Substitutions in a nanobody against IcaR

The target was IcaR, the HTH-type negative transcriptional regulator of the icaADBC biofilm operon in Staphylococcus aureus.

Target sequence: MKDKIIDNAITLFSEKGYDGTTLDDIAKSVNIKKASLYYHFDSKKSIYEQSVKCCFDYLNNIIMMNQNKSNYSIDALYQFLFEFIFDIEERYIRMYVQLSNTPEEFSGNIYGQIQDLNQSLSKEIAKFYDESKIKMTKEDFQNLILLFLESWYLKASFSQKFGAVEESKSQFKDEVYSLLNIFLKK

Starting nanobody, numbered sequentially along the chain: EVQLVESGGGVVQPGGSLRLSCAASGFADDGYFLYWYRQAAGIERELIASIRLGRRTQYVDSVKGRFTISRDNSENTMYLQMNSLRAEDTGLYYCAANSFGGSNFFGRPDYWGQGTLVTVSS

Folding the sequences together gives this model.
């Protein structure tokens, strides 16, 4: 029951945010009374905190499952970025974007989780760096790819909202290869 | 306090099947994230499967379609059903966990079992 409540709450928070989601909304989504939620959880805050942790666990698992690759080619970089943006459950992208609207009481913890995710992403991105092929420093490469990835989370969230996901995938491909033309040595 | 105990490892022929179990105890009633890691000789432990919210699963590509992670909430036990086993699946298999109260999603899990050995050989 706790698991089902959190699973449905993730969808609601991803669509409506913390303030836009009521305990009645959550109770209805699992076909129980509001009073029954309190048997499992102390507050809406507890449900939200666990929902956010599920989002970061999901994203972290994608990064961790990509570790120890035997191939860190440019094509493998494209596939990693594509998978991290487009081969994930849409509600987790929306949940991540909704974190910008999180109430102040959650901001420090959520910002810390975002920084930890970015650190893990930077470490994985660094494995694709090859000084003989890339004309910038390792640090600049990591920062640019991370910026690109974060901007694409916002773009992907919009394309989901407006039904333009296949166009976004094509645009993403074009942008990655344009970025590569900037990075790579002749 | 928190304890994870794996079982079900053994020797199996290529193409065979094996089911690993992980009995979990000492967790608070807040729920947790459960994982299977694998370590081949001379290689770092790798995350191969995870289960969240009792049913939300993720798999590394090399095991997708062959391995199935599941959880029995009534017994607080996690399983890994391994089908179509290959020689490269040989290694120590670790159960691991984080709780919702835990702080570390981006390093190693907070809790680990001792591992169970799986050997795939003809």
């Amino acid at each position: 029951m706790k698991d089902k409540i959190i699973d449905n709450a993730i969808t609601l928070f991803s669509e409506k945010g913390y303030d836009g989601t009521t305990l009645d909304d959550i109770a209805k989504s699992v076909n129980i009374k509001k009073a029954s939620l309190y048997y499992h959880f102390d507050s809406k805050k507890s449900i939200y905190e666990q929902s956010v942790k599920c989002c970061f666990d999901y994203l972290n698992n994608i990064i961790m499952m990509n570790q120890n690759k035997s191939n860190y080619s440019i094509d493998a970089l494209y596939q990693f970025l594509f998978e991290f943006i487009f081969d994930i459950e849409e509600r987790y992208i929306r949940m991540y974007v909704q974190l910008s609207n999180t109430p102040e009481e959650f901001s420090g913890n959520i910002y810390g989780q975002i920084q930890d995710l970015n650190q893990s992403l930077s470490k994985e991105i660094a494995k694709f760096y090859d000084e003989s092929k890339i004309k910038m420093t390792k640090e600049d490469f990591q920062n640019l790819i991370l910026l690109f990835l974060e901007s694409w989370y916002l773009k992907a969230s919009f394309s989901q909202k407006f039904g333009a996901v296949e166009e976004s995938k094509s645009q993403f491909k074009d942008e990655v290869y344009s970025l590569l033309n900037i990075f790579l040595k002749k | 306090e928190v304890q994870l105990v794996e079982s079900g490892g053994g020797v199996v022929q290529p193409g065979g099947s094996l089911r690993l179990s992980c009995a979990a105890s000492g967790f608070a009633d807040d729920g947790y994230f459960l994982y299977w890691y694998r370590q081949a000789a001379g290689i770092e432990r790798e995350l191969i499967a995870s289960i969240r919210l009792g049913r939300r699963t993720q798999y590394v590509d090399s095991v997708k379609g062959r391995f199935t992670i599941s959880r029995d909430n009534s017994e607080n036990t996690m399983y890994l059903q391994m089908n179509s086993l290959r020689a490269e699946d040989t290694g120590l298999y670790y159960c691991a966990a984080n709780s919702f109260g835990g702080s570390n999603f981006f390093g190693r899990p907070d809790y680990w079992g001792q591992g169970t050995l799986v050997t795939v050989s003809s």

All complexes were modeled, and every binding outcome is a prediction drawn from them rather than a measurement.

The first candidate carried Arg52→Ile/Arg56→Ile/Phe105→Thr. In the nanobody's CDR2, Arg52 and Arg56 had formed salt bridges with target Asp57 and Asp7, respectively, while Phe105 in CDR3 had rested against target Lys53 and Asp57. Predicted affinity was lower, and the starting design remained the baseline. Both isoleucines touched only target Tyr58, Thr105 found no lasting partner, and the nanobody shifted on the surface. Losing the salt bridges was a plausible cause, although the three effects could not be separated.

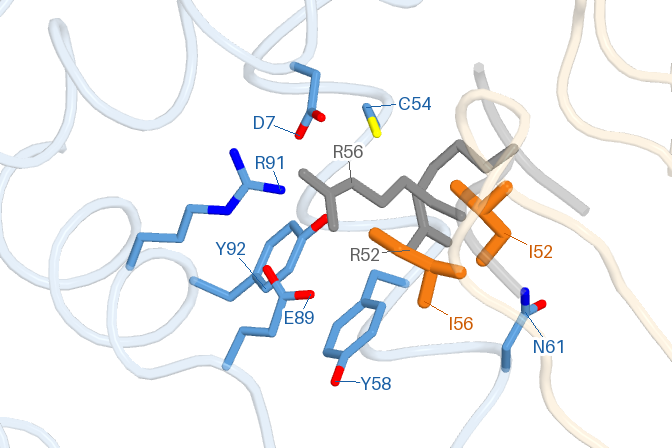
Arg52→Ile/Arg56→Ile near target Asp7, Cys54 and Tyr58, with old side chains in gray, new ones in orange and target residues in blue. In every panel, a dashed line is a polar contact in that particular model; only those that persist from model to model count as bonds in the text.

Phe100→Leu replaced a CDR3 ring that lay against target Ile6, Gln50, Lys53 and Cys54. Predicted affinity was essentially unchanged, and the substitution was not kept. Leucine retained only the Gln50 contact, which suggested that the ring's broader footprint was dispensable.

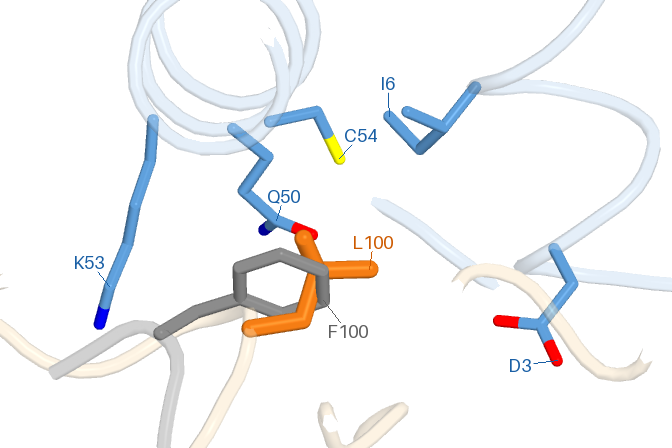
Phe100→Leu among target Ile6, Gln50, Lys53 and Cys54.

The same substitution appeared in Arg56→Thr/Phe100→Leu/Phe106→Gly. Arg56 had paired with target Asp7 but also sat near the positive target Arg91, and Phe106 had covered a target patch that included Phe56, Asn60 and Leu117. This candidate was more likely to bind, by the model, and became the baseline. Thr56 met target Tyr58 and hydrogen-bonded to Glu89, Leu100 touched target Gln50, and Gly106 made little contact. Relief of charge repulsion may have outweighed the lost contacts, but no single substitution could be credited.

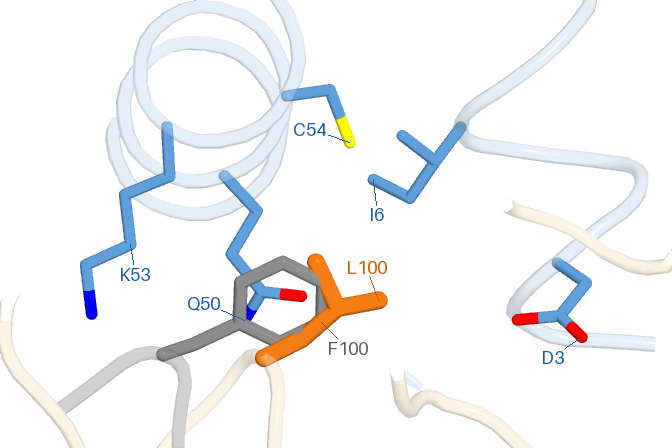
Phe100→Leu with target Asp3, Ile6, Gln50, Lys53 and Cys54.

Gly31→His/Arg55→Gln altered a CDR1 glycine that grazed target Asp3 and a CDR2 arginine paired with target Asp7. The combination was predicted to diminish binding severely and was dropped. The model could no longer place the nanobody reliably. With Arg56 already gone, glutamine removed the remaining salt bridge to Asp7, a likely cost, though histidine may also have disturbed CDR1.

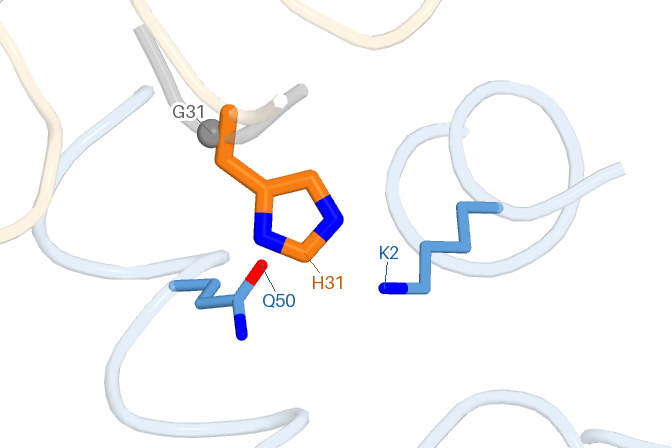
Gly31→His near target Lys2 and Gln50, with the old binder superimposed on the new pose.

Next came Gln58→Leu in CDR2. The glutamine had lain against target Tyr58 and Met65, hydrogen-bonding to the Tyr58 backbone and to Asn61. Predicted affinity was lower, so glutamine stayed. Leucine contacted target Tyr58, Asn61, Ile62 and Met65, but its side chain could form no hydrogen bonds. The added nonpolar contact apparently did not make up for an amide that fastened onto the target helix.

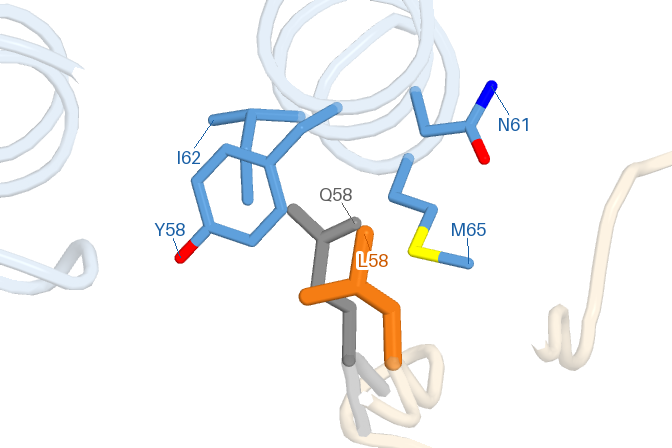
Gln58→Leu beside target Tyr58, Asn61, Ile62 and Met65.

Asp30→Leu removed a CDR1 carboxylate that sat close to another on target Asp3. By the model, this candidate was far less likely to bind, and it was set aside. Leucine only brushed Asp3, while nanobody Tyr32 moved onto target Ile6 and Gln50 and nanobody Tyr35 lost its hydrogen bond to target Asp57. The local contacts did not explain the penalty; the aspartate may have helped maintain the loop's arrangement.

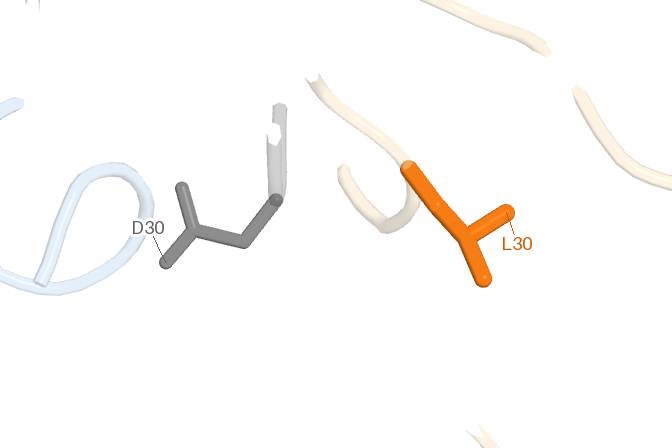
Asp30→Leu, with the old binder superimposed on the new pose and no target residue near enough to draw.

Gly107→Arg put a long side chain where CDR3 had only skimmed target Asn60 and Met64. Predicted affinity stayed about level, and the baseline kept its glycine. Arginine leaned on Asn60 and hydrogen-bonded to target Ser120. Those contacts perhaps only repaid the cost of ordering and partly desolvating a flexible, charged residue.

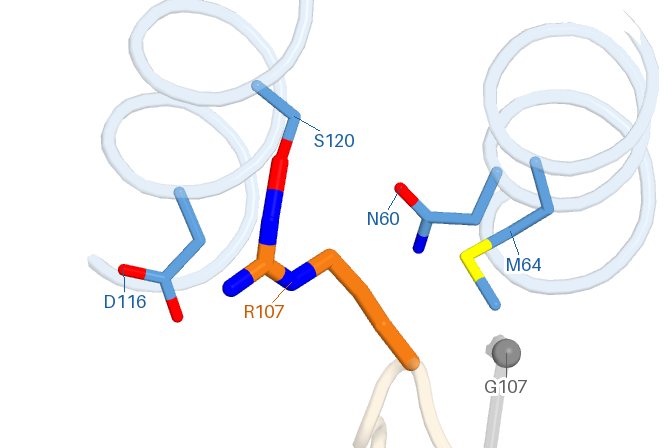
Gly107→Arg near target Asn60, Met64, Asp116 and Ser120.

Arg52→Tyr exchanged the arginine that ran along target Cys54 and Tyr58 and paired with Asp57. The model indicated that this probably diminished binding, and it was not adopted. Tyrosine kept only the Tyr58 contact, and nanobody Tyr35 and Ser50 lost their hydrogen bonds to target Asp57 and Asn61. A neutral ring seemed a poor replacement for a positive charge facing the aspartate.

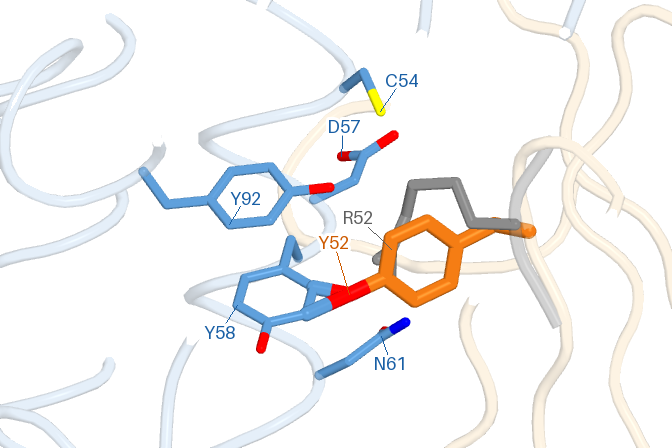
Arg52→Tyr beside target Cys54, Asp57, Tyr58 and Asn61.

In Leu53→Arg/Phe105→Thr, two hydrophobic residues became polar. Leu53 in CDR2 had nestled among target Asp3, Ile6, Asp7 and Cys54, and Phe105 had touched target Lys53, Phe56 and Gln113. Predicted affinity was much lower, and neither substitution was kept. No dependable complex emerged, so this pair alone could not show which loss mattered.

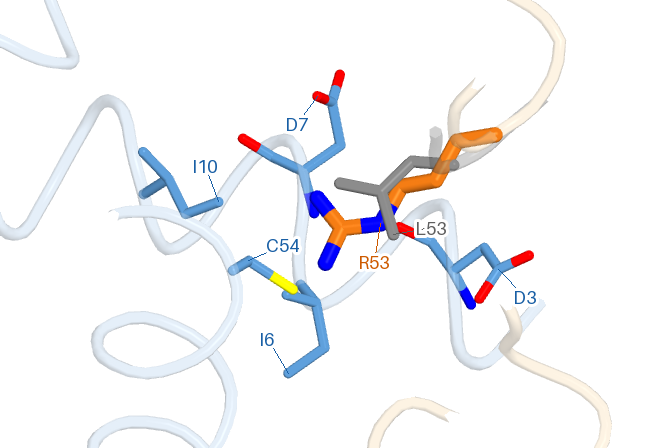
Leu53→Arg among target Asp3, Ile6, Asp7, Ile10 and Cys54.

Leu53→Arg was then made alone, changing the residue that spanned target Ile6 and Cys54 while leaving Phe105 intact. It too was predicted to diminish binding sharply and was rejected. The binding geometry was again unresolved, so this substitution was sufficient for the damage. Despite the two target aspartates nearby, the site appeared to need a compact hydrophobic side chain against its helices.

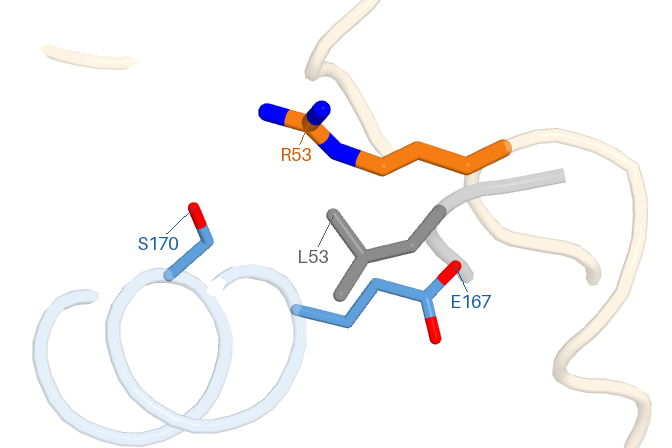
Leu53→Arg near target Glu167 and Ser170, with the old binder superimposed on the new pose.

Ala28→Phe/Arg52→Ile/Gly101→Ala involved all three CDRs. Ala28 had no persistent partner, Arg52 held the salt bridge to target Asp57, and Gly101 lightly touched target Gln50 and Lys53. The candidate was probably less likely to bind, by the model, and the baseline stood. Phe28 and Ala101 made little or no contact, while Ile52 reached only target Tyr58. As with the earlier neutral residues at position 52, the missing charge was the likeliest explanation.

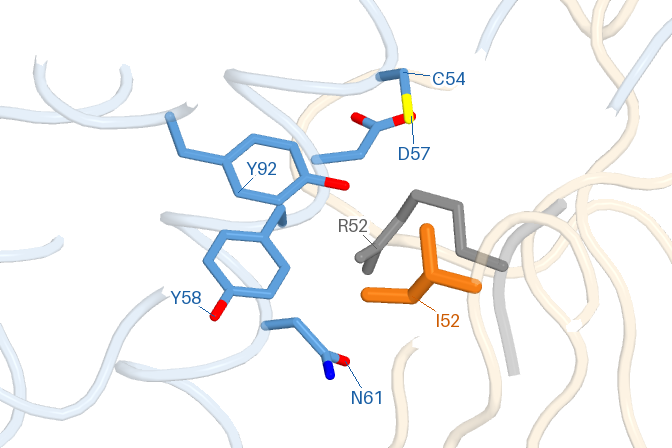
Arg52→Ile beside target Cys54, Asp57, Tyr58 and Asn61.

Leu100→Gln/Ser103→Gln introduced two amides into CDR3, where leucine had contacted target Gln50 and serine had just reached target Lys53. Predicted affinity was far lower, and both were discarded. Gln100 hydrogen-bonded to target Asp3 and touched Cys54, while Gln103 remained peripheral. Burying a polar group in a spot that accepted leucine or phenylalanine may have cost more than the new bond returned.

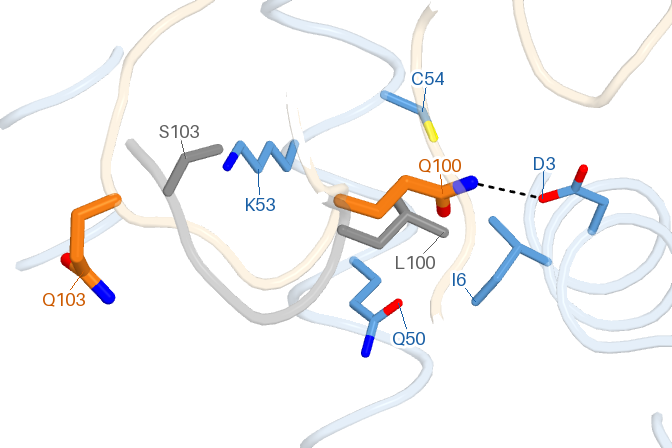
Leu100→Gln/Ser103→Gln with target Asp3, Gln50, Lys53 and Cys54.

Within CDR1, Asp30→Tyr/Tyr35→His replaced the aspartate near target Asp3 and the tyrosine hydrogen-bonded to target Asp57. The pair was predicted to diminish binding and went no further. Tyr30 had no stable contact, and His35 merely grazed target Asn61. Histidine was perhaps too short to reach Asp57, although replacing Asp30 had already been costly by itself.

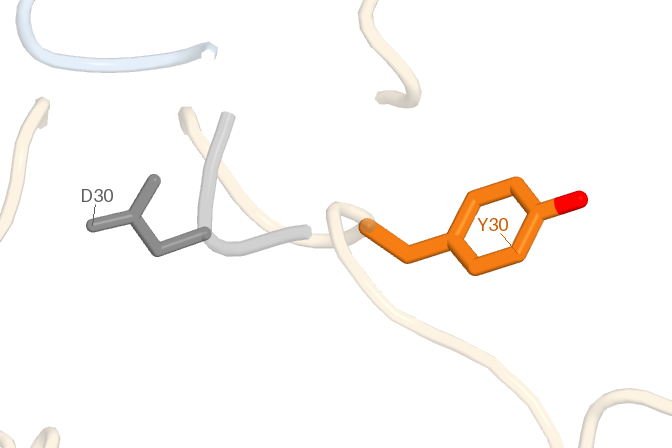
Asp30→Tyr, with the old binder superimposed on the new pose and no target residue near enough to draw.

Gly31→Glu/Thr56→Gly added a side chain near target Asp3 and removed one that engaged target Tyr58 and Glu89. The model made this candidate much less likely to bind, leaving the baseline in place. Glu31 scarcely met Asp3, and Gly56 held neither of threonine's partners. Uncovering Tyr58 could have contributed, as could crowding CDR1 with another acidic residue.

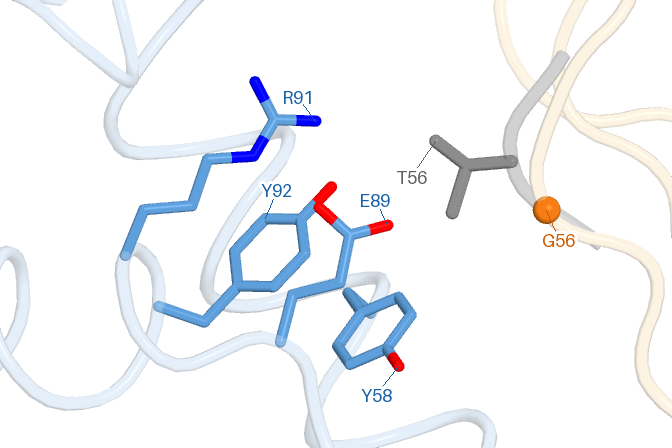
Thr56→Gly near target Tyr58, Glu89, Arg91 and Tyr92.

Gln58→Val/Leu100→Gln changed the glutamine bonded to the target's Tyr58 backbone and Asn61, along with the leucine beside target Gln50. Predicted affinity fell steeply, and the candidate was dropped. Its placement was too uncertain for contacts to be read. The result was consistent with a need for the amide at nanobody position 58 and a nonpolar residue at 100, without distinguishing between them.

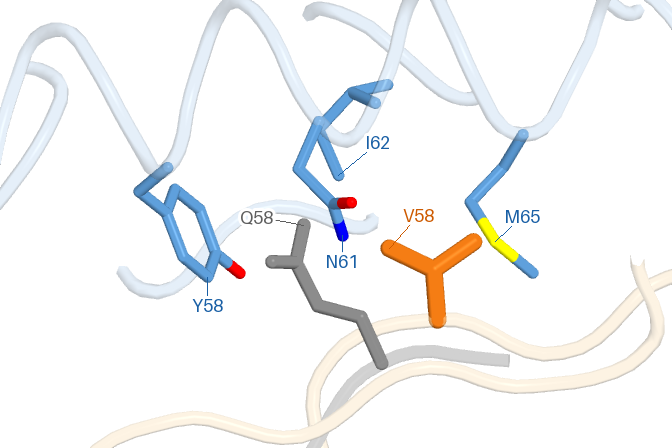
Gln58→Val beside target Tyr58, Asn61, Ile62 and Met65.

Arg52→Lys swapped a guanidinium for an amine at the position touching target Cys54, Asp57 and Tyr58. The substitution was predicted to boost binding and entered the baseline. Lysine preserved the Asp57 salt bridge and the Tyr58 contact, while nanobody Thr56 gained interactions with target Glu89, Arg91 and Tyr92. The slimmer cation may have let CDR2 settle more closely while supplying the charge that isoleucine and tyrosine lacked.

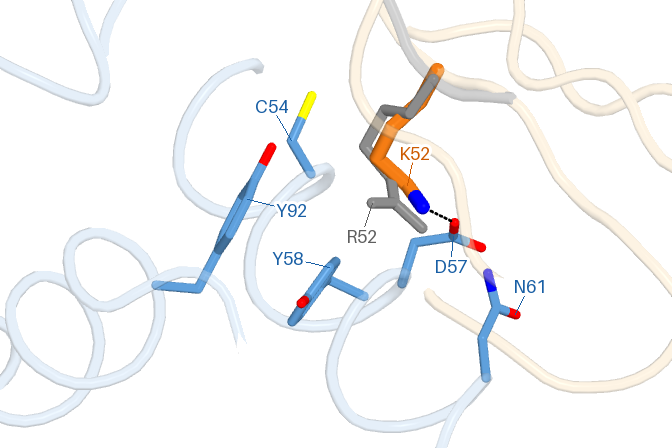
Arg52→Lys beside target Cys54, Asp57, Tyr58 and Tyr92.

Thr56→Ile/Phe105→Thr followed. Thr56 had been touching target Tyr58 and hydrogen-bonding to Glu89, Arg91 and Tyr92, and Phe105 had lain across target Val52, Lys53, Phe56 and Gln113. Predicted affinity was higher, and both substitutions were carried forward. Ile56 retained only Tyr58 and Thr105 only Gln113, but nanobody Asp30 gained hydrogen bonds to the backbone of target Lys2 and Asp3, and framework Glu46 gained one to target Asn68. The benefit may therefore have come from how the whole nanobody was seated. Both substitutions had also been in the first candidate, which pointed to Arg52→Ile as the liability there, though the backgrounds differed.

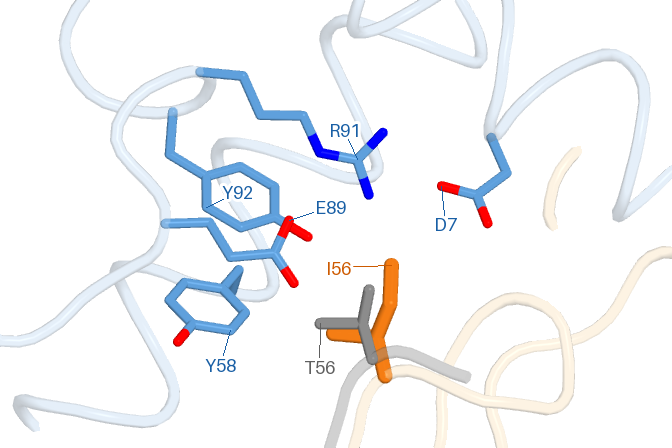
Thr56→Ile near target Tyr58, Glu89, Arg91 and Tyr92.

Leu100→Phe/Thr105→Leu enlarged two CDR3 residues, the first touching target Ile6 and Gln50 and the second target Gln113. Predicted affinity was probably lower, so the baseline was retained. Both new side chains reached target Lys53, but nanobody Asp30 lost its hydrogen bonds to the target's N-terminal backbone. Extra bulk in CDR3 may have been accommodated at the expense of CDR1.

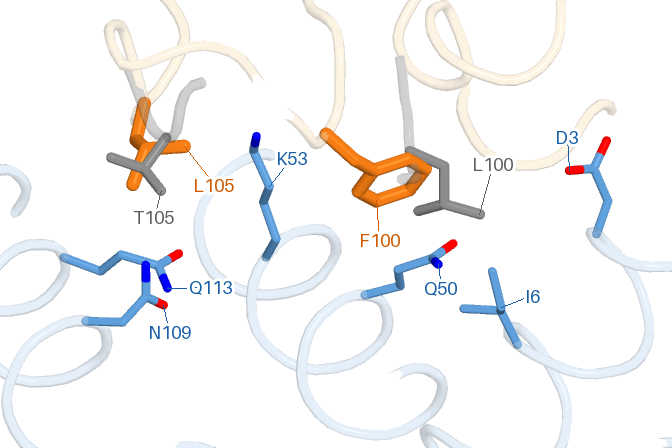
Leu100→Phe/Thr105→Leu with target Ile6, Gln50, Lys53 and Gln113.

Ile56→Arg/Leu100→Gln replaced the nonpolar residues lying against target Tyr58 and against target Ile6 and Gln50. By the model, the candidate was far less likely to bind, and it was not kept. No trustworthy arrangement of the complex was obtained. Renewed repulsion from target Arg91 and a polar residue at nanobody position 100 were both plausible causes.

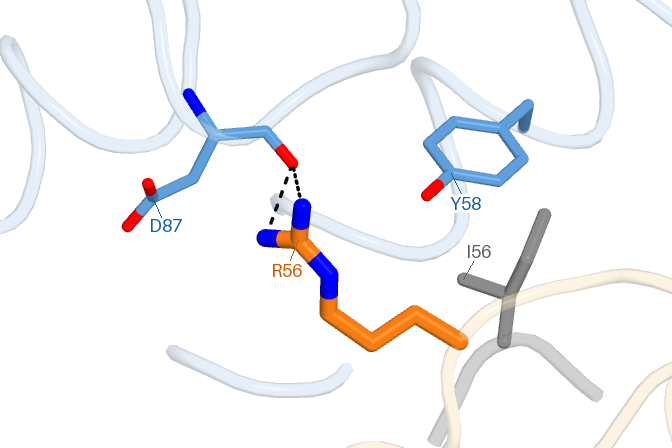
Ile56→Arg near target Tyr58 and Asp87, with the old binder superimposed on the new pose.

The highest-ranked design differed from the start by Arg52→Lys/Arg56→Ile/Phe100→Leu/Phe105→Thr/Phe106→Gly. Its predicted affinity was far higher than that of the starting nanobody, and its interface was modeled with confidence.

Its sequence: EVQLVESGGGVVQPGGSLRLSCAASGFADDGYFLYWYRQAAGIERELIASIKLGRITQYVDSVKGRFTISRDNSENTMYLQMNSLRAEDTGLYYCAANSLGGSNTGGRPDYWGQGTLVTVSS

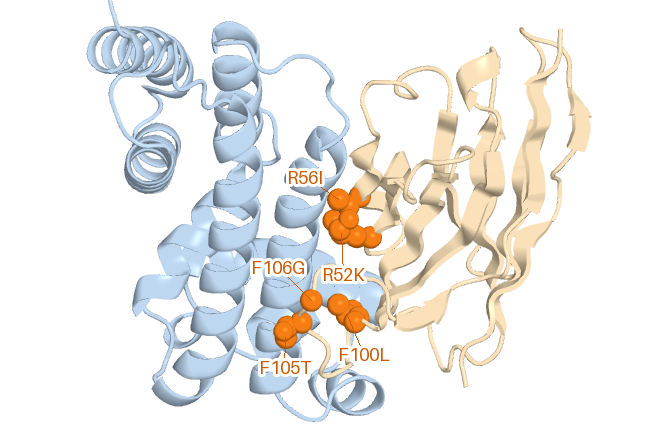
The whole final complex, with the target in pale blue, the nanobody in pale orange and side chains that differ from the start as orange spheres.

Taken together, the predictions favored a binder anchored on IcaR's helices through CDR2. Nanobody position 52 called for a positive charge facing target Asp57, with lysine preferred to arginine. Position 53 suited leucine against target Ile6 and Cys54, and position 58 suited a glutamine bonded to the target's Tyr58 backbone. In CDR1, Asp30 was worth keeping despite the nearby negative charge. Each of these preferences had support from a single substitution. Combined substitutions argued more tentatively for Arg55 opposite target Asp7, Tyr35 bonded to target Asp57, glycine at 31, and a neutral, branched residue at 56 against target Tyr58.

In CDR3, the predictions favored a nonpolar residue at 100 and did not require the phenylalanines at 100, 105 or 106. They disfavored neutral residues at 52, arginine at 53, aliphatic residues at 58, leucine at 30 and every combination containing glutamine at 100. Preserving well-placed charges and hydrogen bonds generally counted for more in the model than enlarging the contact surface.